# Designing a nanobody against acyl carrier protein

The target, bacterial acyl carrier protein: MDRNEIFEKVKKVFVEEFELDGNQIKKESHIFEELGLDSLDSVDLIVALEKEFNFKIDRAKDGPVITQIRTIEDILNYIESKKQSL

The starting nanobody, numbered sequentially along its chain: QVQLQESGGGLVQAGGSLRLSCAASGRLGDRPNMGWFRQAPGKEREFVAAININRGITYDADSVKGRFAISRDNAKNTVYLQMNSLKPEDTAVYYCAATDRSALQTTDGSYDYWGQGTQVTVSS

Predicted starting complex, target first:
Amino acid sequence: MDRNEIFEKVKKVFVEEFELDGNQIKKESHIFEELGLDSLDSVDLIVALEKEFNFKIDRAKDGPVITQIRTIEDILNYIESKKQSL
Amino acid sequence: QVQLQESGGGLVQAGGSLRLSCAASGRLGDRPNMGWFRQAPGKEREFVAAININRGITYDADSVKGRFAISRDNAKNTVYLQMNSLKPEDTAVYYCAATDRSALQTTDGSYDYWGQGTQVTVSS
């Protein structure tokens, strides 16, 4: 799965889970400061990403990386790292 | 129960300005968004702008970006739409909308509360 395919799936999650316009969503988009998600939305986002990509996030192992995610690009980087380690 | 009341519509010449207001009565919730939509005759209702009330984060439709600005006054429970450089194609009924969700929704189905609308007419 290449990076563009990952991006389209991530965009789908944001559009479907949070009812955003796909045109709002760019790789550089800031999840909290531009798209307006908050900490409650982060819980739903994690669950939706796990479902879309069929993996489980290990909070003990990945917690520090997850807390630093700010942009769509950061999500793409994280998913790529998980797919390579699986 | 939330009620939304728009005001400030009217007739204006192309190139002119108007400011719309939307006063909310009642509590919108813990994480509200408010937005503006418009509907021209014979067209679908379209998104104009939205604001996250708690943080003041805004998003504008491409068709109005740089010309319109959404803002808020939380002390008055009011949201504004400043419309500058108006064009005849901006002629529409403008609706205020609100919902209790943090993410900036741009589809009309995402909003729970709606005002009755205010007419804006831009003459050439």

All structures and outcomes here were computed, so they are predictions that no experiment has checked.

1. Leu104Thr, in the nanobody's CDR3, greatly reduced predicted binding relative to the starting design. Leu104 had formed a backbone-to-backbone hydrogen bond with the target's Leu35, and the variant had no reliable binding pose. Threonine has the same backbone groups, so that bond alone did not explain the loss, though branching near the backbone may have disturbed the loop.

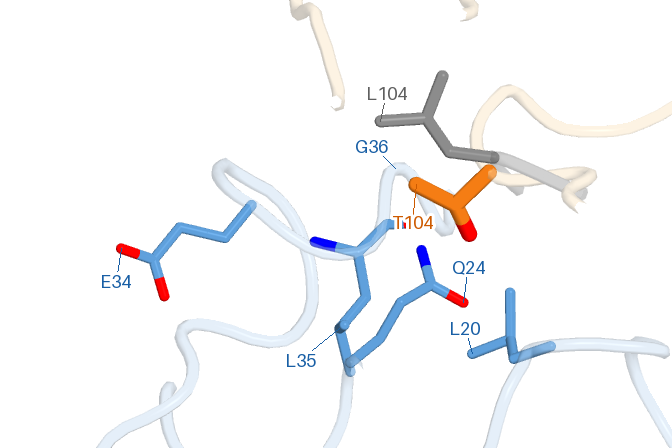
Leu104Thr overlaid on the earlier pose near the target's Leu35 and Gly36, with the old side chain gray, the new one orange and target residues blue. Here and below, any dashes link polar atoms that lie close in one sampled model; the text goes by what most predictions agree on, which may be fewer bonds.

2. Ser102Thr, also in CDR3, came out far behind the starting design in the prediction. Ser102 had hydrogen-bonded to the backbone of the target's Gly36 and rested against its Asp38. Threonine kept a hydroxyl, yet the complex became uncertain, suggesting little room for even an extra methyl group.

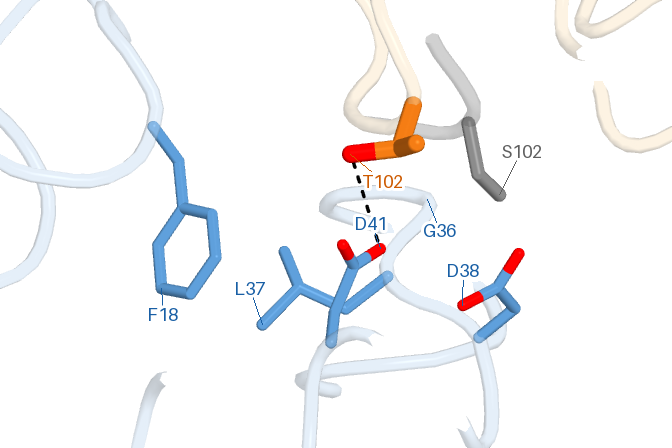
Ser102Thr beside the target's Gly36, Leu37 and Asp38.

3. Gln105Gly/Thr106Val improved predicted binding and became the running best. CDR3 position 105 only grazed the target before and after. Thr106 had hydrogen-bonded to the backbone of the target's Asp21, whereas Val106 still leaned on Asp21 but made a backbone-to-backbone bond with the target's Glu19. The nanobody's Tyr59 also gained packing and a hydrogen bond with Asp21, and its Ala103 reached the target's Phe18. The loop may have settled more snugly, but neither mutation could be credited alone.

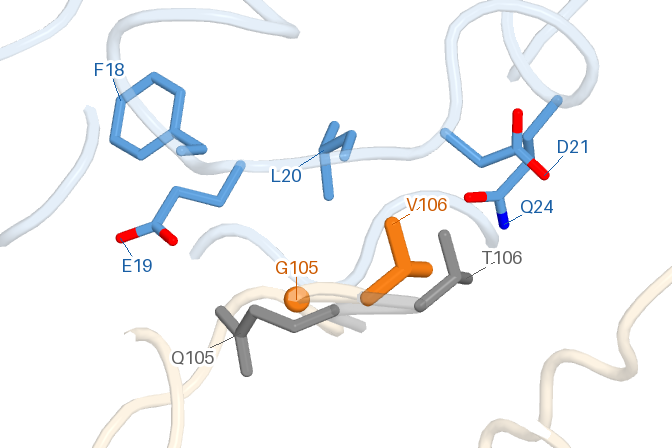
Gln105Gly/Thr106Val along the target's Phe18, Glu19, Leu20 and Asp21.

4. Ile57Arg/Arg101Tyr was predicted to be strongly deleterious. Ile57, in CDR2, had lain against the target's Glu33 and Glu34, while Arg101, in CDR3, had made a salt bridge to the target's Glu19 and a hydrogen bond to its Phe18 backbone. No convincing pose remained. Tyrosine cannot form that salt bridge, although either mutation might have been responsible.

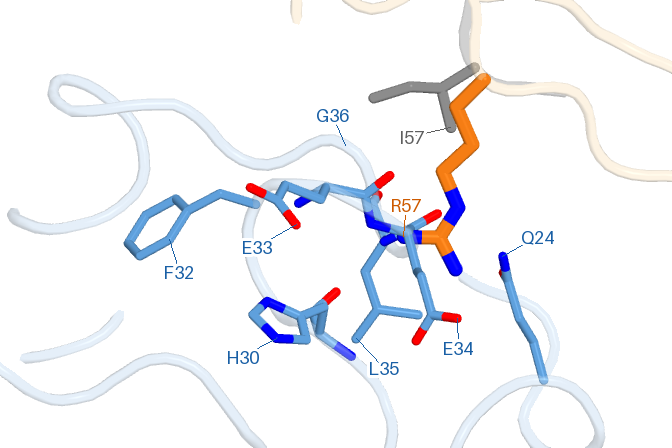
Ile57Arg superimposed on the earlier pose, near the target's Glu33 and Glu34.

5. With Ile57Thr/Tyr59Arg, predicted binding fell sharply. These CDR2 residues had covered the target's Glu33 and Glu34 (Ile57) and its Asp21 and Gln24 (Tyr59), with the tyrosine also hydrogen-bonding to Asp21. The variant could not be placed with confidence, perhaps because a smaller polar residue and a flexible charged one offered poorer packing surfaces.

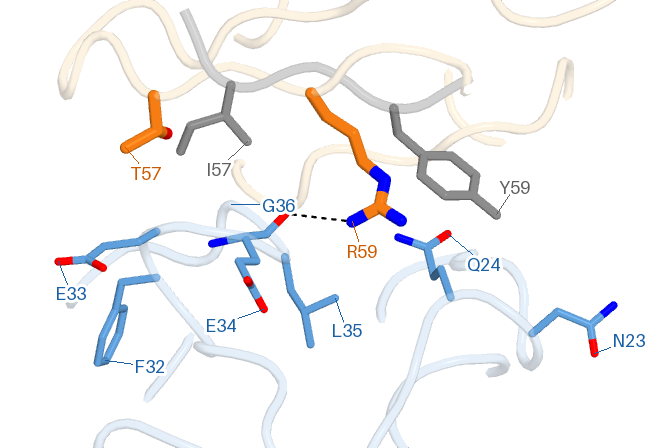
Ile57Thr/Tyr59Arg near the target's Gln24, Glu33 and Glu34.

6. Val106Lys fell far behind the running best in the prediction. Valine had sat against the target's Asp21 while its backbone bonded to Glu19. A positive charge might seem suited to these acidic neighbours, but lysine left the pose in doubt, hinting that compact shape mattered more here.

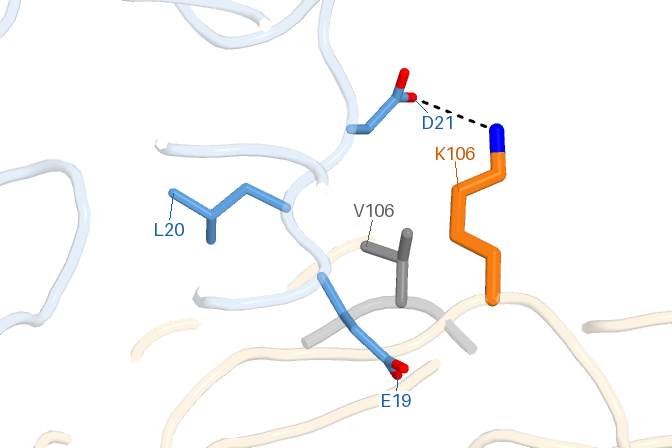
Val106Lys next to the target's Glu19, Leu20 and Asp21.

7. Ser102Phe caused a large drop in predicted binding, with no dependable pose. It removed the hydroxyl that had bonded to the target's Gly36 backbone and introduced a bulky ring beside its Asp38. As with threonine, crowding was a plausible cause.

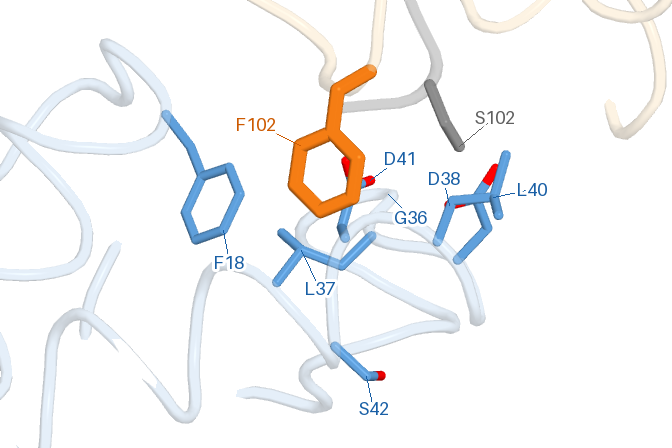
Ser102Phe laid onto the earlier pose by the target's Gly36, Asp38 and Asp41.

8. Val106Arg reduced predicted binding. Arginine lay against the target's Gln24, giving up valine's contacts with Glu19 and Asp21. In the nanobody, Tyr59 lost its hold on the target's Asp21 and Ile57 lost Glu34. New contacts from Arg101, Ala103 and Leu104, to the target's Glu19, Leu20 and Gln24 respectively, apparently did not compensate. Like lysine, arginine seemed too long for this spot.

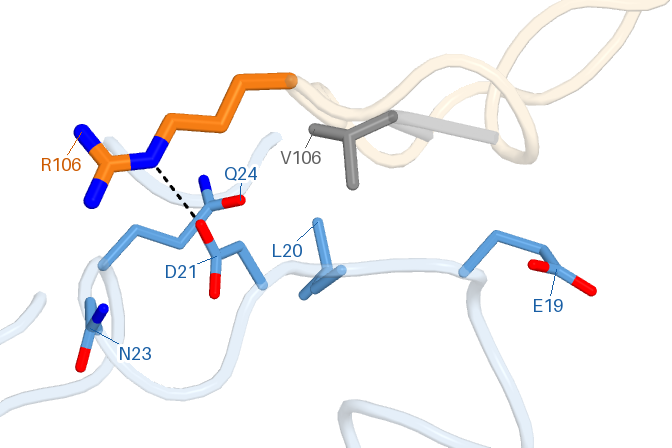
Val106Arg near the target's Glu19, Asp21 and Gln24.

9. Ser102Tyr/Gly105Leu was predicted to be highly deleterious, and its placement on the target was unresolved. Tyrosine replaced the small serine that bonded to the target's Gly36, while leucine added bulk where glycine had skimmed the target's Phe18, Glu19 and Leu20. The earlier results at 102 made tyrosine a suspect, leaving leucine's effect unknown.

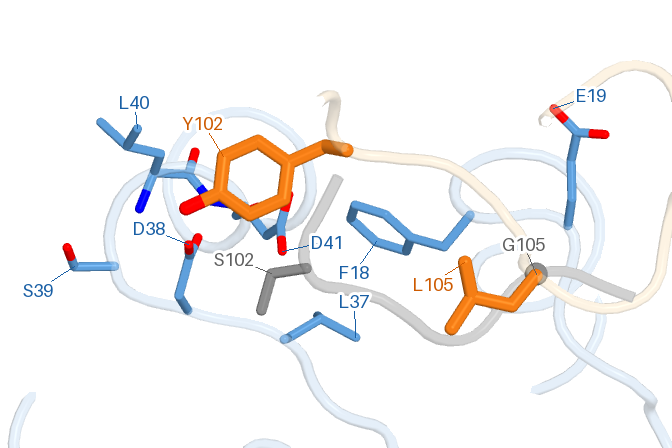
Ser102Tyr/Gly105Leu overlaid on the earlier pose, with the target's Phe18, Glu19 and Asp38.

10. Ala103Gly/Ser110Thr came out well behind in the prediction, without a trustworthy pose. In CDR3, Ala103 had nestled against the target's Phe18 and Leu37 and paired its backbone with Gly36, while Ser110 had hydrogen-bonded to the target's Glu19. Glycine removes a hydrophobic methyl and loosens the backbone, which could have hurt, but threonine's share was not separable.

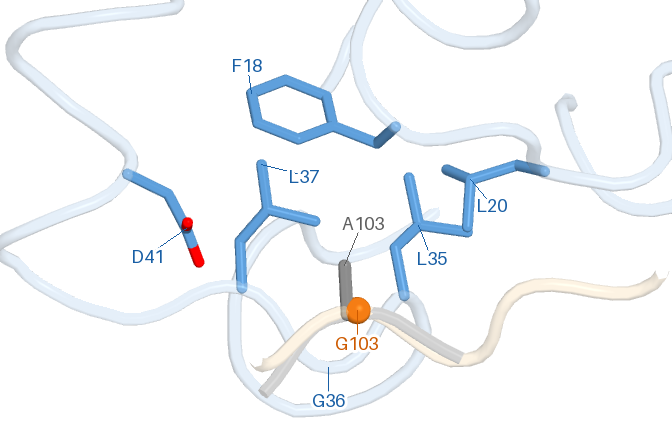
Ala103Gly facing the target's Phe18, Gly36 and Leu37.

11. Gly109Arg was predicted to be beneficial and was carried forward as the running best. This CDR3 glycine had scarcely reached the target's Glu19, whereas arginine lay along the glutamate and formed a salt bridge with it. The gain probably came from placing a long, positive side chain within reach of the carboxylate, with no existing side chain sacrificed.

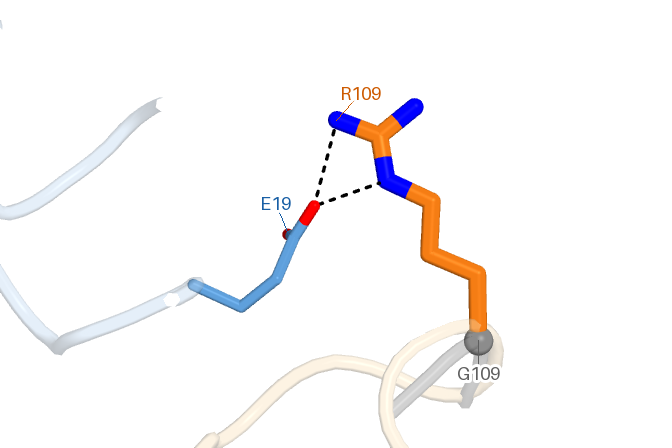
Gly109Arg and the target's Glu19.

12. Ala103Gln/Gly105Gln reduced predicted binding severely and left no well-defined complex. Ala103 had touched the target's Phe18, a hydrophobic neighbour that may not suit a longer, polar glutamine. Position 105, only lightly in contact, reverted to a residue the starting design had accommodated. That pointed toward 103 without isolating it.

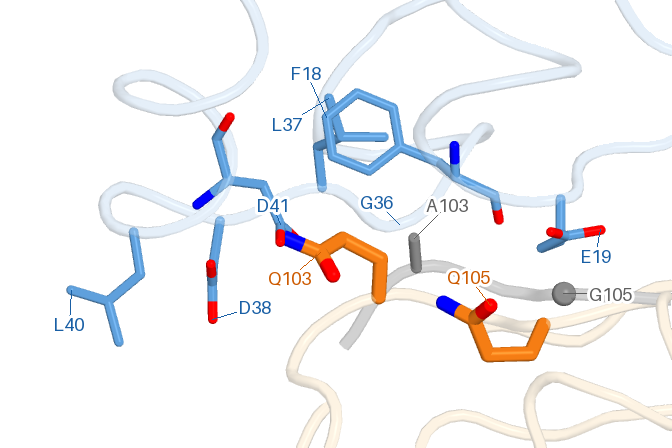
Ala103Gln/Gly105Gln superimposed on the earlier pose by the target's Phe18, Glu19 and Leu37.

13. Asn33Thr/Ser110Ala came out ahead in the prediction and became the running best. Position 33, in CDR1, had no consistent target contact with either residue. Ser110 by then merely rested against the target's Glu19, and alanine did the same, so the hydroxyl appeared dispensable. The contacts did not explain the gain or show which mutation supplied it.

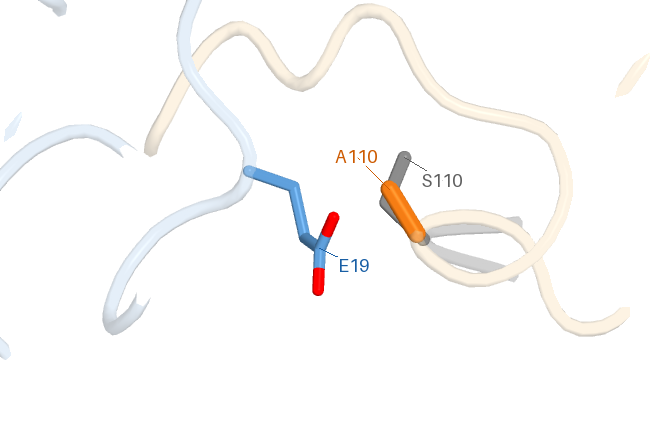
Ser110Ala beside the target's Glu19.

14. Ile57Arg/Ser102Glu cut predicted binding steeply, and the pose became unreliable. Arginine replaced the isoleucine lying on the target's Glu33 and Glu34, and glutamate replaced the serine bonded to its Gly36. Glutamate would bring both bulk and negative charge close to the target's Asp38, a possible cause, though the pair could not be disentangled.

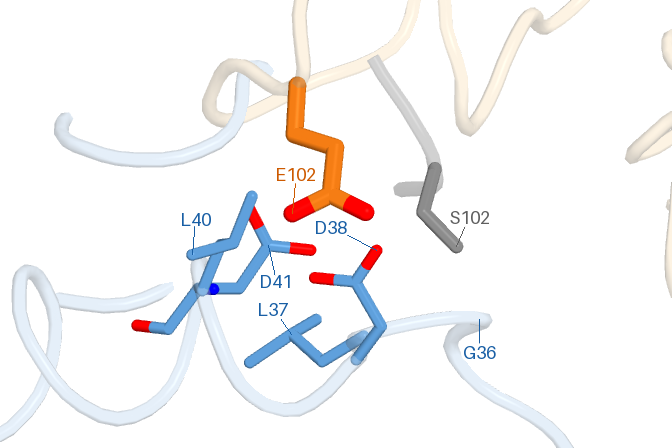
Ser102Glu laid onto the earlier pose near the target's Gly36, Asp38 and Asp41.

15. Ser102Asp/Ala103Ser was predicted to be very deleterious, with no clear binding mode. The original CDR3 residues had both hydrogen-bonded to the target's Gly36 backbone. Aspartate lacks serine's donor hydroxyl and might be repelled by the target's Asp38, while serine at 103 would put a polar group against its Phe18. Either could have contributed.

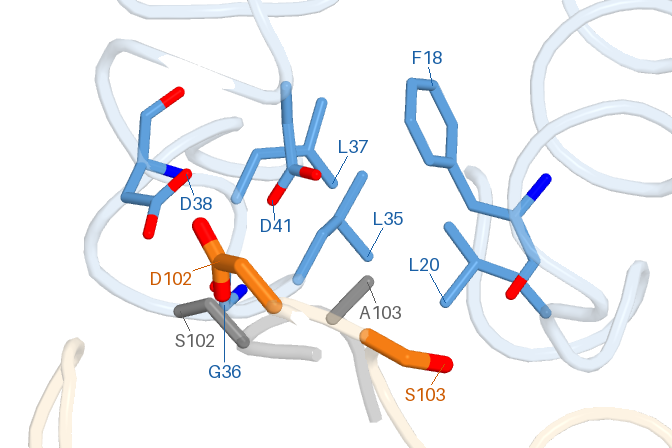
Ser102Asp/Ala103Ser overlaid on the earlier pose, with the target's Phe18, Gly36 and Asp38.

16. Arg31Trp, in CDR1, came out behind in the prediction. Arginine had formed salt bridges with the target's Asp38 and Asp41 and leaned on its Leu40. Tryptophan only brushed Asp38, and the nanobody's Ala103 lost contact with the target's Phe18. This acidic patch seemed to need positive charge more than a large aromatic surface.

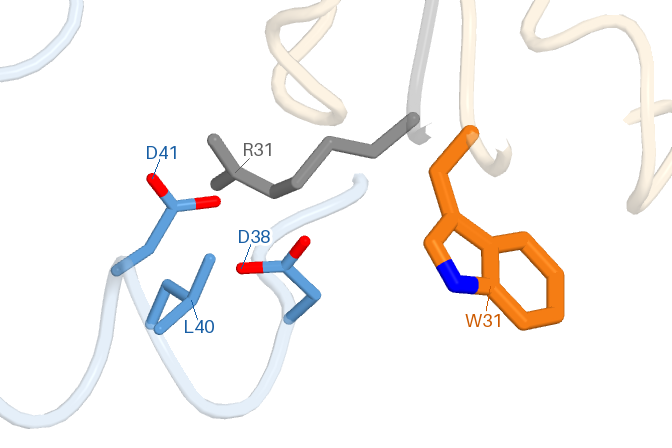
Arg31Trp near the target's Asp38, Leu40 and Asp41.

17. Asn52Ser/Thr107Val greatly reduced predicted binding. In CDR2, Asn52 had lightly touched the target's Gly36, and serine made no lasting contact. In CDR3, valine kept Thr107's packing against the target's Glu19 but lost its hydrogen bond. The pose shifted, and the nanobody's Leu104 lost its backbone bond to the target's Leu35. The threonine hydroxyl may have helped anchor the loop, although an effect from position 52 remained possible.

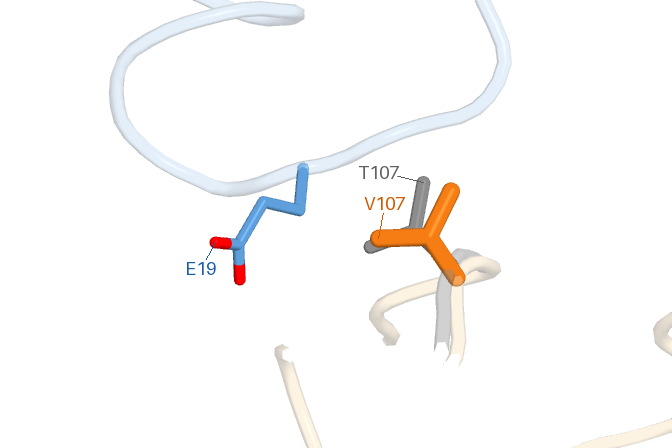
Thr107Val and the target's Glu19.

18. Ile57Phe/Tyr59Arg finished far behind the running best in the prediction. Phenylalanine kept contact with the target's Glu33 but not Glu34. Arginine stayed against the target's Gln24 and hydrogen-bonded to it and to the Glu34 backbone, but abandoned Asp21. The nanobody's Val106 also gained contact with the target's Leu20. These additions apparently could not replace the original CDR2 fit.

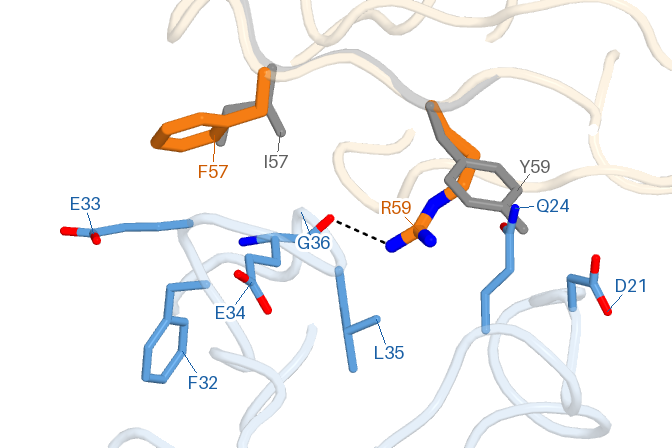
Ile57Phe/Tyr59Arg among the target's Asp21, Gln24, Glu33 and Glu34.

The best design overall was variant 13, carrying Asn33Thr/Gln105Gly/Thr106Val/Gly109Arg/Ser110Ala. Its predicted binding was much better than the starting design's, and its interface was modelled with confidence.

The final sequence: QVQLQESGGGLVQAGGSLRLSCAASGRLGDRPTMGWFRQAPGKEREFVAAININRGITYDADSVKGRFAISRDNAKNTVYLQMNSLKPEDTAVYYCAATDRSALGVTDRAYDYWGQGTQVTVSS

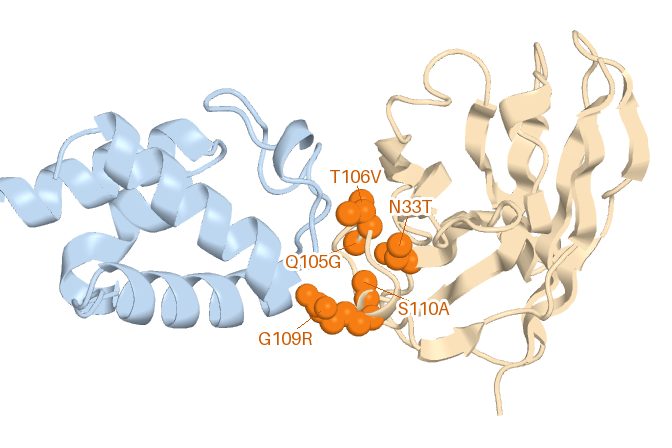
The final complex, with the target pale blue, the nanobody pale orange and side chains that differ from the start shown as orange spheres.

For this acidic target, the predictions favored positive charge at particular places: nanobody Arg31 against the target's Asp38 and Asp41, and Arg109 against its Glu19. Around that same glutamate they favored a hydrogen-bonding threonine at 107 and accepted a small alanine at 110.

Along the target's loop from Phe32 to Asp38, the favored design gripped the backbone. Nanobody Arg55, which was never varied, bonded to Phe32, Gly36 and Leu37, while Ser102 and Ala103 bonded to Gly36 and Leu104 to Leu35. The preferred side chains were a small hydroxyl at 102, a methyl facing the target's Phe18 at 103, and leucine at 104. Next came glycine at 105 and a compact valine at 106, against the target's Asp21. In CDR2, hydrophobic Ile57 covered the target's Glu33 and Glu34, and aromatic Tyr59 spanned its Asp21 and Gln24.

The predictions argued against anything larger than serine at 102, threonine at 104, long basic residues at 106 and trading Arg31's charge for bulk. Changes at 57, 59, 101, 103 and 107 also fared poorly, though only in pairs. Positive charge was favored where it reached a carboxylate without displacing a close fit.